Q: The target is the bacterial nucleoid-associated protein E2O71_01140: MSRPPPDLTQMLQQAQELGGKLKRVQDELRHRTARATVGGGMVEVTVNGRMELVSVRINPQAVDPRDVEMLQDLVVAAVNQAMRRAQEMAQQAMQEAIGVPLGDVMGLLGSSG

The starting antibody Fv, numbered sequentially along each chain (H: heavy, L: light), is: VH: EVQLEESGPELVKPGASVKISCKASGYSSILPGMNWLRQKPGQGLEWIGWVDGSETEYNEKFKDKATLTADTSSSIVYMHLSSLTSDDNAVYFCTRKFYTKYVTYWGEGTLLTVSS VL: DILMTQTPLSLPVSLGDQASISCRSSQSLLDYNGDNDLEWYLQKPGQSPTLLIYKASNRASGVPDRFSGSGSGTDFTLKISRVEAEDLGVYYCFQDLKFPYTFGAGTKLEVK

Modelled complex:
């Protein structure tokens, strides 16, 4: 009856601990938010660390039926900026939890998108 | 048609300051975020910073040189450049990006010349 | 800061030749949508830059189909299948994924 190598046992335990840390961080990210405001305050978007939209606020002064294109562009700009900030927040939280570079974390999680 | 009208050429003495303006004209009174860029003679493009209302982002290289402000009621953004030297000789561009159209509008550029 | 490295810095060509310009970023340019936040600009002498390619591979409106962009992550290429006189000038790659936004140093496309 052979024992596994000593470093294999430690590797499996460390992998389980890492998986637990990552799951806890991902659960907590659902409650952390990032926000972007564009057009001098005309549109504000809030997203969470799971990349879900939480809220959109549109100042009524930005609503002009003869210029819907501007409002559409402000919404896109705000969503994009809020999502980038949320992704940055999530990547930093993962890096702090496991101590590896941002790129390695995103690669390990196998994001497809 | 959206146009970005920059202030005219500036000739200044070393150590002076200058304030370059960029007025957005078009059919909307809303002023979106605006970028400022620099291009020295015969050289490449450098991003200076971005301003949207009271929010700003700066390239660290320019943080002690440039101050960006916006007057949303008049649709004008400003760039204040301080403590000018001949190293600041360049054309300065303002730009406005529309994400839904994948279009970037450019000002015609403001030539700054700091006399030696 | 995301460093943008263009090669070559000078590209002499004969008209009608294919041209290829490389841009490498120090970090991945993939955004939350899986798009690459990389643009290509052409600056002709005495003019403001004009957009050629957005999101690494999409031609801007009015850009001839002899221009094509490719690549993902950190390595990007602009190709001109048949260089014409109007294509001469300086080409820049640009990232707007993260502040500070950064340009490559430029590639001057010129006649041999």
């Amino acid at each position: 009856m052979s024992r596994p190598p000593p470093d294999l046992t430690q590797m499996l335990q460390q992998a389980q601990e890492l998986g637990g840390k990552l799951k806890r961080v991902q659960d907590e990210l659902r409650h952390r938010t990032a926000r972007a405001t564009v057009g001098g305050g005309m549109v504000e978007v809030t997203v969470n660390g799971r990349m879900e939209l939480v809220s959109v606020r549109i100042n009524p002064q930005a609503v002009d039926p003869r210029d819907v294109e501007m409002l559409q562009d402000l919404v896109v700009a705000a969503v994009n900026q809020a999502m980038r900030r949320a992704q940055e927040m999530a990547q930093q939280a993962m890096q702090e939890a496991i101590g590896v570079p941002l790129g390695d974390v995103m690669g390990l999680l196998g994001s497809s998108g | 048609e959206v146009q970005l009208e920059e202030s005219g050429p500036e000739l200044v003495k070393p150590g002076a300051s200058v304030k370059i303006s960029c007025k957005a004209s078009g059919y909307s009174s809303i002023l979106p975020g605006m970028n400022w860029l620099r291009q020295k003679p015969g050289q490449g493009l450098e991003w200076i910073g971005w301003v949207d209302g009271s929010e700003t982002e700066y390239n660290e290289k320019f943080k002690d040189k440039a101050t960006l402000t916006a007057d949303t009621s008049s649709s004008i953004v400003y760039m204040h450049l301080s403590s000018l030297t001949s190293d600041d000789n360049a054309v300065y561009f303002c730009t406005r990006k529309f994400y839904t159209k994948y279009v970037t509008y450019w000002g015609e550029g403001t030539l700054l010349t700091v006399s030696s | 800061d995301i460093l943008m490295t263009q090669t070559p810095l000078s590209l002499p060509v004969s008209l009608g030749d294919q041209a290829s310009i490389s841009c490498r970023s120090s970090q991945s340019l993939l955004d939350y949508n899986g798009d690459n936040d990389l643009e290509w600009y052409l600056q002709k002498p005495g003019q403001s830059p004009t957009l050629l390619i957005y999101k690494a591979s999409n031609r801007a409106s009015g850009v001839p189909d002899r221009f094509s962009g490719s690549g993902s992550g950190t390595d990007f290429t602009l190709k001109i299948s048949r260089v014409e006189a109007e294509d001469l000038g300086v080409y820049y790659c640009f990232q707007d994924l993260k502040f500070p936004y950064t340009f490559g140093a430029g590639t001057k496309l010129e006649v041999k």

A: However plausible they look, all structures and binding effects here are computed, not measured.

Q: Would H:D52R with L:Y32Q be considered an affinity-maturing change?

A: No, it severely erodes predicted affinity. In the starting design, H:Asp52 in CDR-H2 hydrogen-bonds to the backbone of target Gly39 and Gly40, while L:Tyr32 in CDR-L1 lies against Met51, Asn80 and Met83. The variant has no reliable docked structure, and either swap could be responsible.

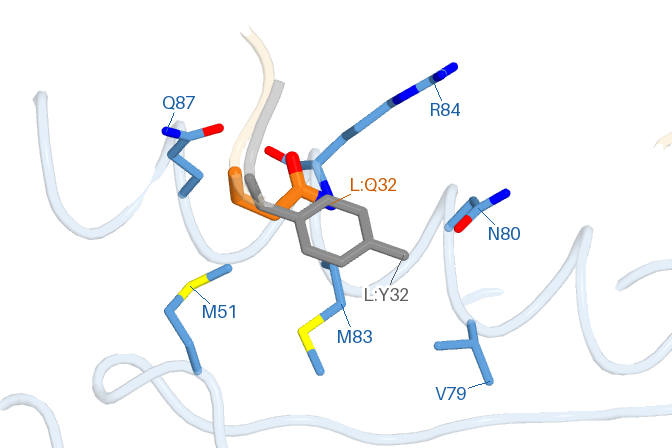
L:Y32Q is overlaid on the earlier pose near Met51, Asn80 and Met83, with the old side chain gray, the new orange and target residues blue. The close-ups each come from a single predicted structure, whose polar contacts are dashed; some don't hold up in repeat predictions, and the text doesn't count them.

Q: Does L:D31F gain or lose affinity compared with the running best?

A: It gains predicted affinity and becomes the running best. L:Asp31 has no lasting contact, whereas phenylalanine rests on target Met83 and Arg84, whose long side chains probably suit a ring. Other contacts shift too: L:Tyr32 leaves Asn80 and gains a backbone hydrogen bond to Gln87, and H:Glu57 pairs with Arg85.

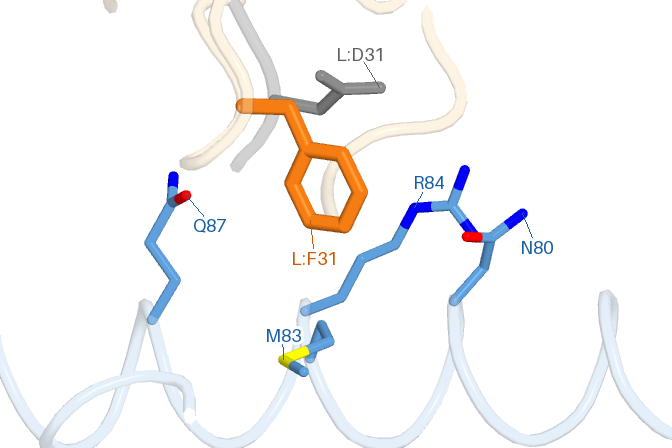
L:D31F is shown with target Met83 and Arg84.

Q: How does binding shift, if at all, with H:T100R?

A: Predicted binding hardly shifts, so threonine stays. Arginine at this CDR-H3 position retains the contacts with target Gln72, Asp73 and Val76 and adds a salt bridge to Glu69, without evident benefit.

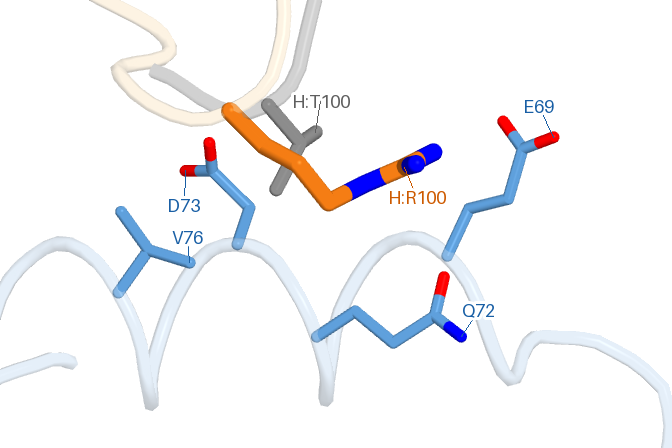
H:T100R is shown with target Glu69, Gln72, Asp73 and Val76.

Q: In your view, is H:Y99E a gain or a loss?

A: Seemingly a gain in modelled binding, and it carries forward. Like tyrosine, glutamate touches target Val76 and Ala77 and bonds through its backbone to Asp73. It adds a hydrogen bond to Asn80, suggesting that a carboxylate serves this spot better than a ring.

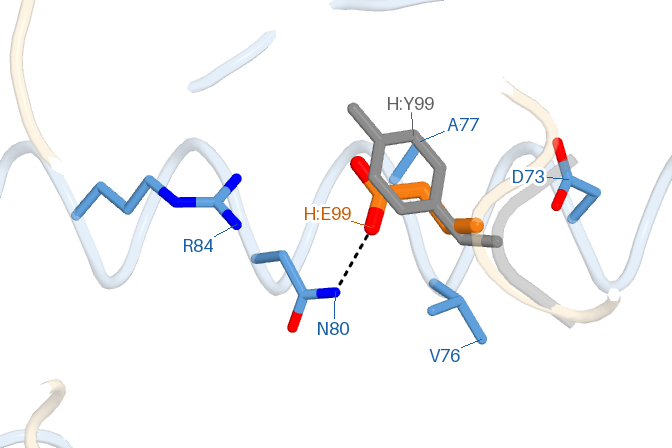
H:Y99E is shown with target Asp73, Val76, Ala77 and Asn80.

Q: Give me a call on L:L97Y: keep, cut, or indifferent?

A: Cut; predicted binding worsens sharply. L:Leu97 in CDR-L3 only grazes target Arg84 and Gln87, while tyrosine hydrogen-bonds to Gln87 and Gln91. Those added bonds leave the loss unexplained.

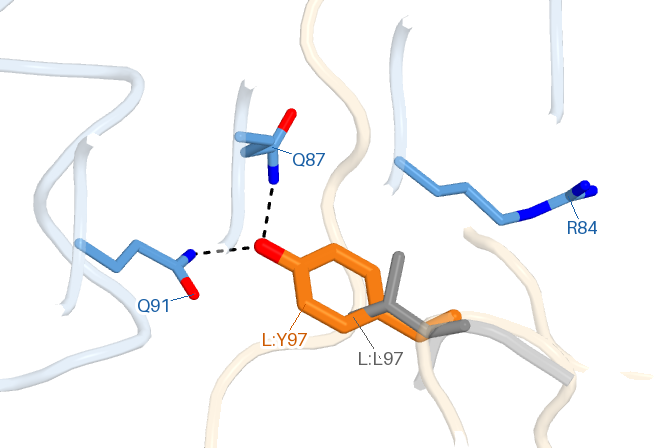
L:L97Y is shown with target Arg84, Gln87 and Gln91.

Q: Would H:T100I count as affinity-maturing?

A: No, computed affinity falls steeply, and the model finds no convincing binding arrangement. H:Thr100 hydrogen-bonds to target Asp73 through both backbone and hydroxyl. Threonine and arginine can each offer that acidic patch a polar group, so isoleucine's lack of one is a likely cause.

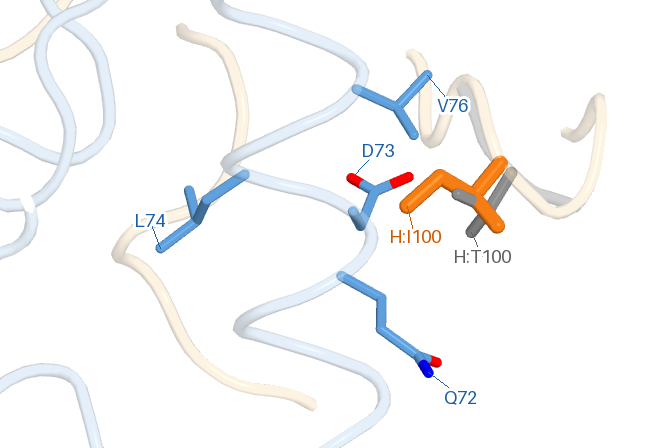
H:T100I is overlaid on the earlier pose near target Asp73 and Val76.

Q: Does L:F99L gain or lose affinity?

A: Neither; predicted affinity is conserved, and phenylalanine stays. It just brushes target Gln81 and Arg85, and leucine makes no persistent contact, so the ring seems to contribute little.

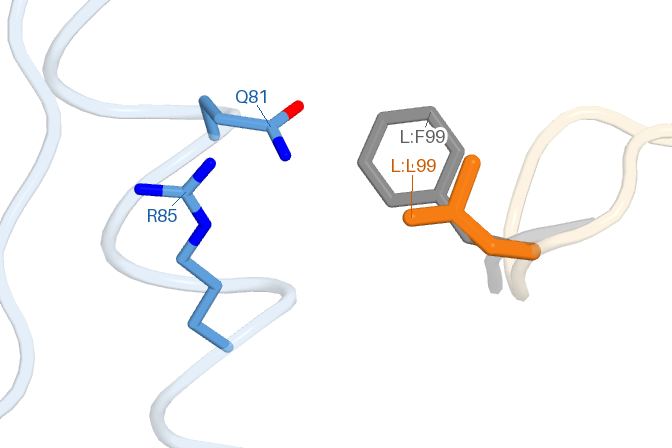
L:F99L is shown with target Gln81 and Arg85.

Q: Can you tell me how binding shifts with H:E55D?

A: It doesn't shift appreciably in the model, so the running best stands. H:Glu55 in CDR-H2 skims target Thr37 and Arg85. The shorter aspartate keeps the charge and skims only Thr37.

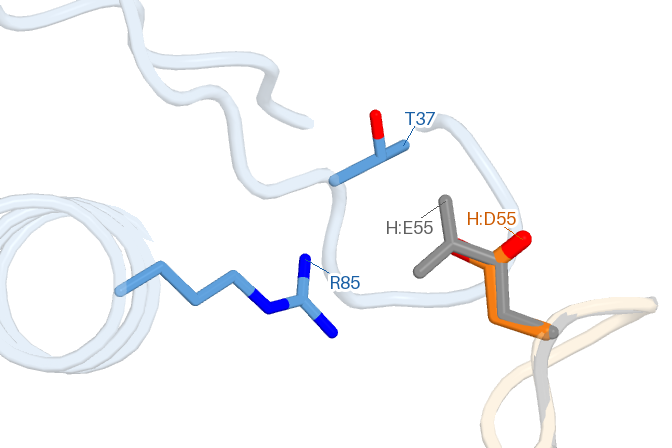
H:E55D is shown with target Thr37 and Arg85.

Q: Is L:K98H a gain or a loss?

A: Seemingly a wash for predicted binding, and lysine remains. Histidine trades the salt bridge to target Glu88 for glancing contact with Glu88 and Gln91. That bridge appears dispensable, as solvent-exposed ones often are.

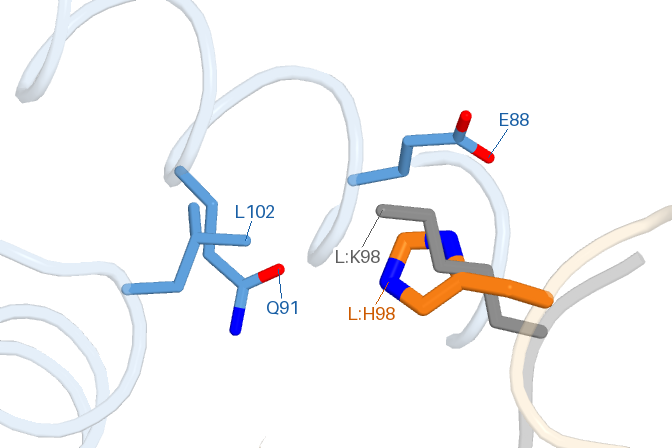
L:K98H is shown with target Glu88 and Gln91.

Q: What is your call on H:D52S?

A: Cut; modelled binding is far worse. Aspartate sits against target Val38 and bonds to the backbone of both Gly39 and Gly40. Serine keeps only the Gly39 bond, and H:Ile30 loses touch with that glycine. A carboxylate probably grips this loop as one hydroxyl cannot, which also fits the collapse of the variant containing H:D52R.

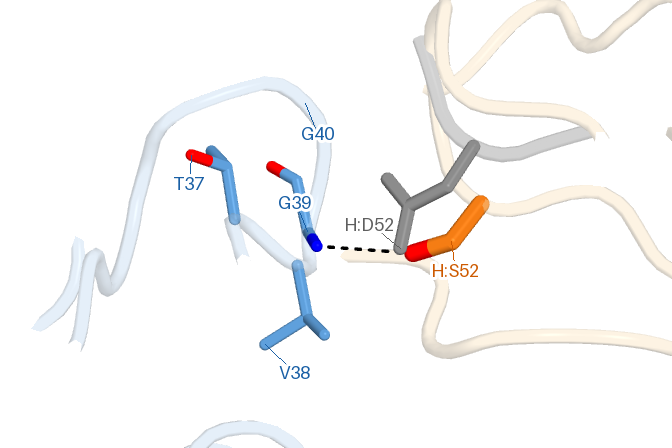
H:D52S is shown with target Val38, Gly39 and Gly40.

Q: Would H:E55D together with H:T100R mature affinity?

A: Yes, predicted affinity rises, and both swaps join the running best. H:Asp55 forms a salt bridge with target Arg85, which glutamate only skimmed. H:Arg100 replaces threonine's hydrogen bonds to Asp73 with salt bridges to Glu69 and Asp73. H:Lys101 and H:Tyr27 also engage Asp73, while H:Glu99 releases it.

Each swap was neutral alone, but H:T100R was assessed before H:Y99E arrived. The gain could therefore reflect either the pairing or arginine's new neighbor.

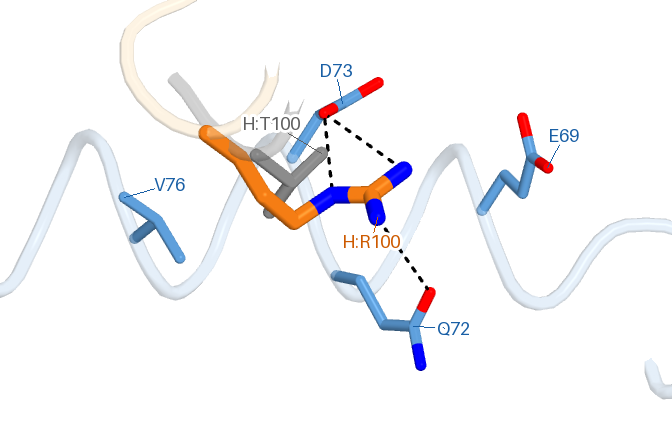
H:T100R is shown with target Glu69, Gln72, Asp73 and Val76.

Q: Compared with the running best, does L:Y101D gain or lose affinity?

A: Neither; computed affinity holds, and tyrosine stays. This CDR-L3 residue scarcely reaches target Gln81, and aspartate finds no stable partner. An unfavorable approach of L:Lys55 to Arg84 disappears, with no apparent reward.

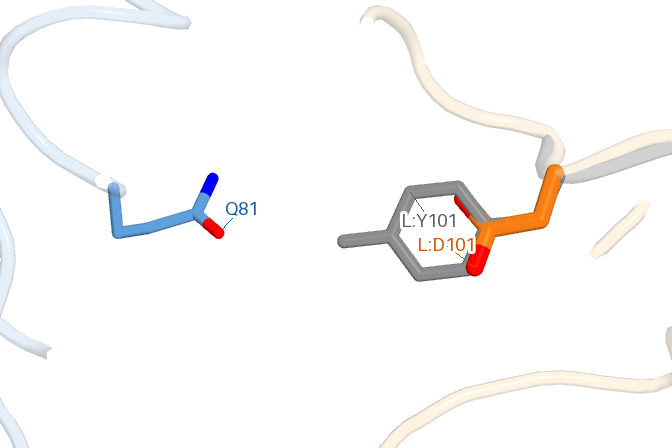
L:Y101D is shown with target Gln81.

Q: How does binding shift with H:I30V plus L:F31Y?

A: It shifts downward in the prediction, so both are dropped. Valine in CDR-H1 keeps isoleucine's contacts with target Gly39, Met42, Met70 and Leu74. Tyrosine keeps phenylalanine's with Met83 and Arg84 and adds hydrogen bonds to Asn80. Looser packing or a partly buried hydroxyl could be costly, but the contacts don't settle which swap hurts.

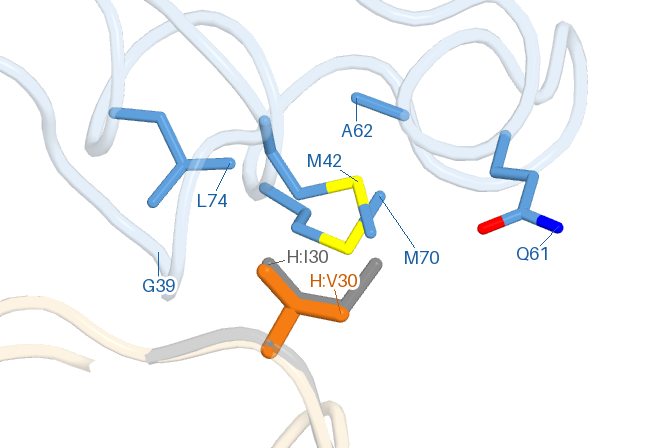
H:I30V is shown with target Gly39, Met42, Met70 and Leu74.

Q: Do you see H:F98L as a gain or a loss?

A: Seemingly neither, with predicted binding level, so phenylalanine is retained. Its ring in CDR-H3 leans on target Asp73, which leucine only just reaches. Nonpolar contact with that charged residue may be worth little.

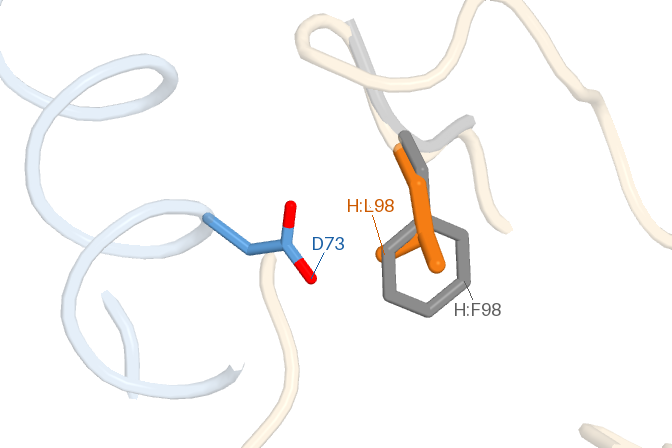
H:F98L is shown with target Asp73.

Q: Keep, cut, or indifferent on L:Y32R?

A: Cut; binding is expected to worsen. Arginine preserves the contact with target Met51 and the backbone bond to Gln87 but loses Met83. The two methionines probably prefer a ring to a flexible polar chain, consistent with the earlier variant containing L:Y32Q, though that carried another swap.

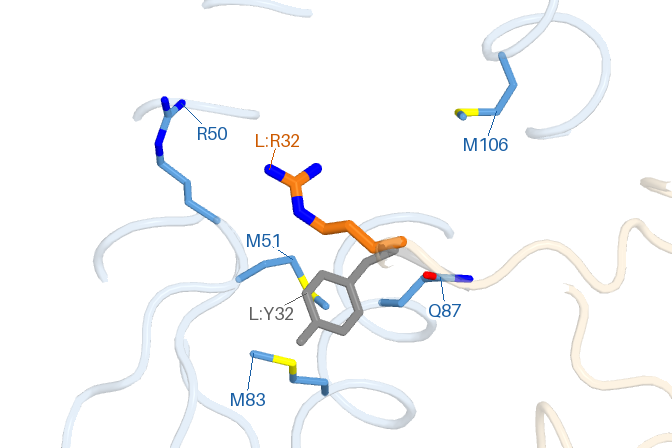
L:Y32R is shown with target Met51, Met83 and Gln87.

Q: Which design comes out best overall?

A: The one carrying L:D31F, H:Y99E, H:E55D and H:T100R, which is predicted to bind far better than the start, with a confidently modelled interface: VH: EVQLEESGPELVKPGASVKISCKASGYSSILPGMNWLRQKPGQGLEWIGWVDGSDTEYNEKFKDKATLTADTSSSIVYMHLSSLTSDDNAVYFCTRKFERKYVTYWGEGTLLTVSS VL: DILMTQTPLSLPVSLGDQASISCRSSQSLLFYNGDNDLEWYLQKPGQSPTLLIYKASNRASGVPDRFSGSGSGTDFTLKISRVEAEDLGVYYCFQDLKFPYTFGAGTKLEVK

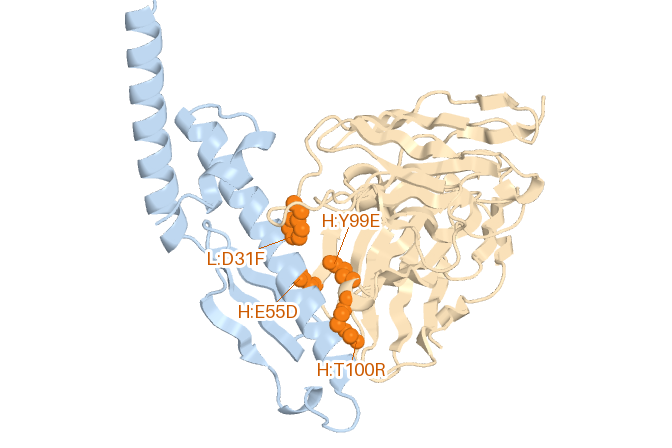
The final complex has the target pale blue, the binder pale orange and the side chains changed from the start as orange spheres.

Q: What does this target want from a binder?

A: The predictions favor nonpolar side chains on its methionines: L:Phe31 and L:Tyr32 over target Met83 and Met51, and H:Ile30 among Met42, Met70 and Leu74, though isoleucine's role is never isolated. They also favor the carboxylate of H:Asp52 on the Gly39–Gly40 backbone.

Along the helix, they favor complementary charges. H:Arg100 and H:Lys101 meet target Glu69 and Asp73, H:Glu99 meets Asn80 and, in the final model, Arg84, and H:Asp55 and H:Glu57 meet Arg85. H:Phe98, L:Lys98, L:Phe99 and L:Tyr101 each tolerate the swap tried.

The models disfavor shrinking H:Asp52 to serine, putting isoleucine beside target Asp73 at H:100, replacing L:Tyr32 with arginine and enlarging L:Leu97 to tyrosine. Extra hydrogen bonds alone do not ensure better predicted binding.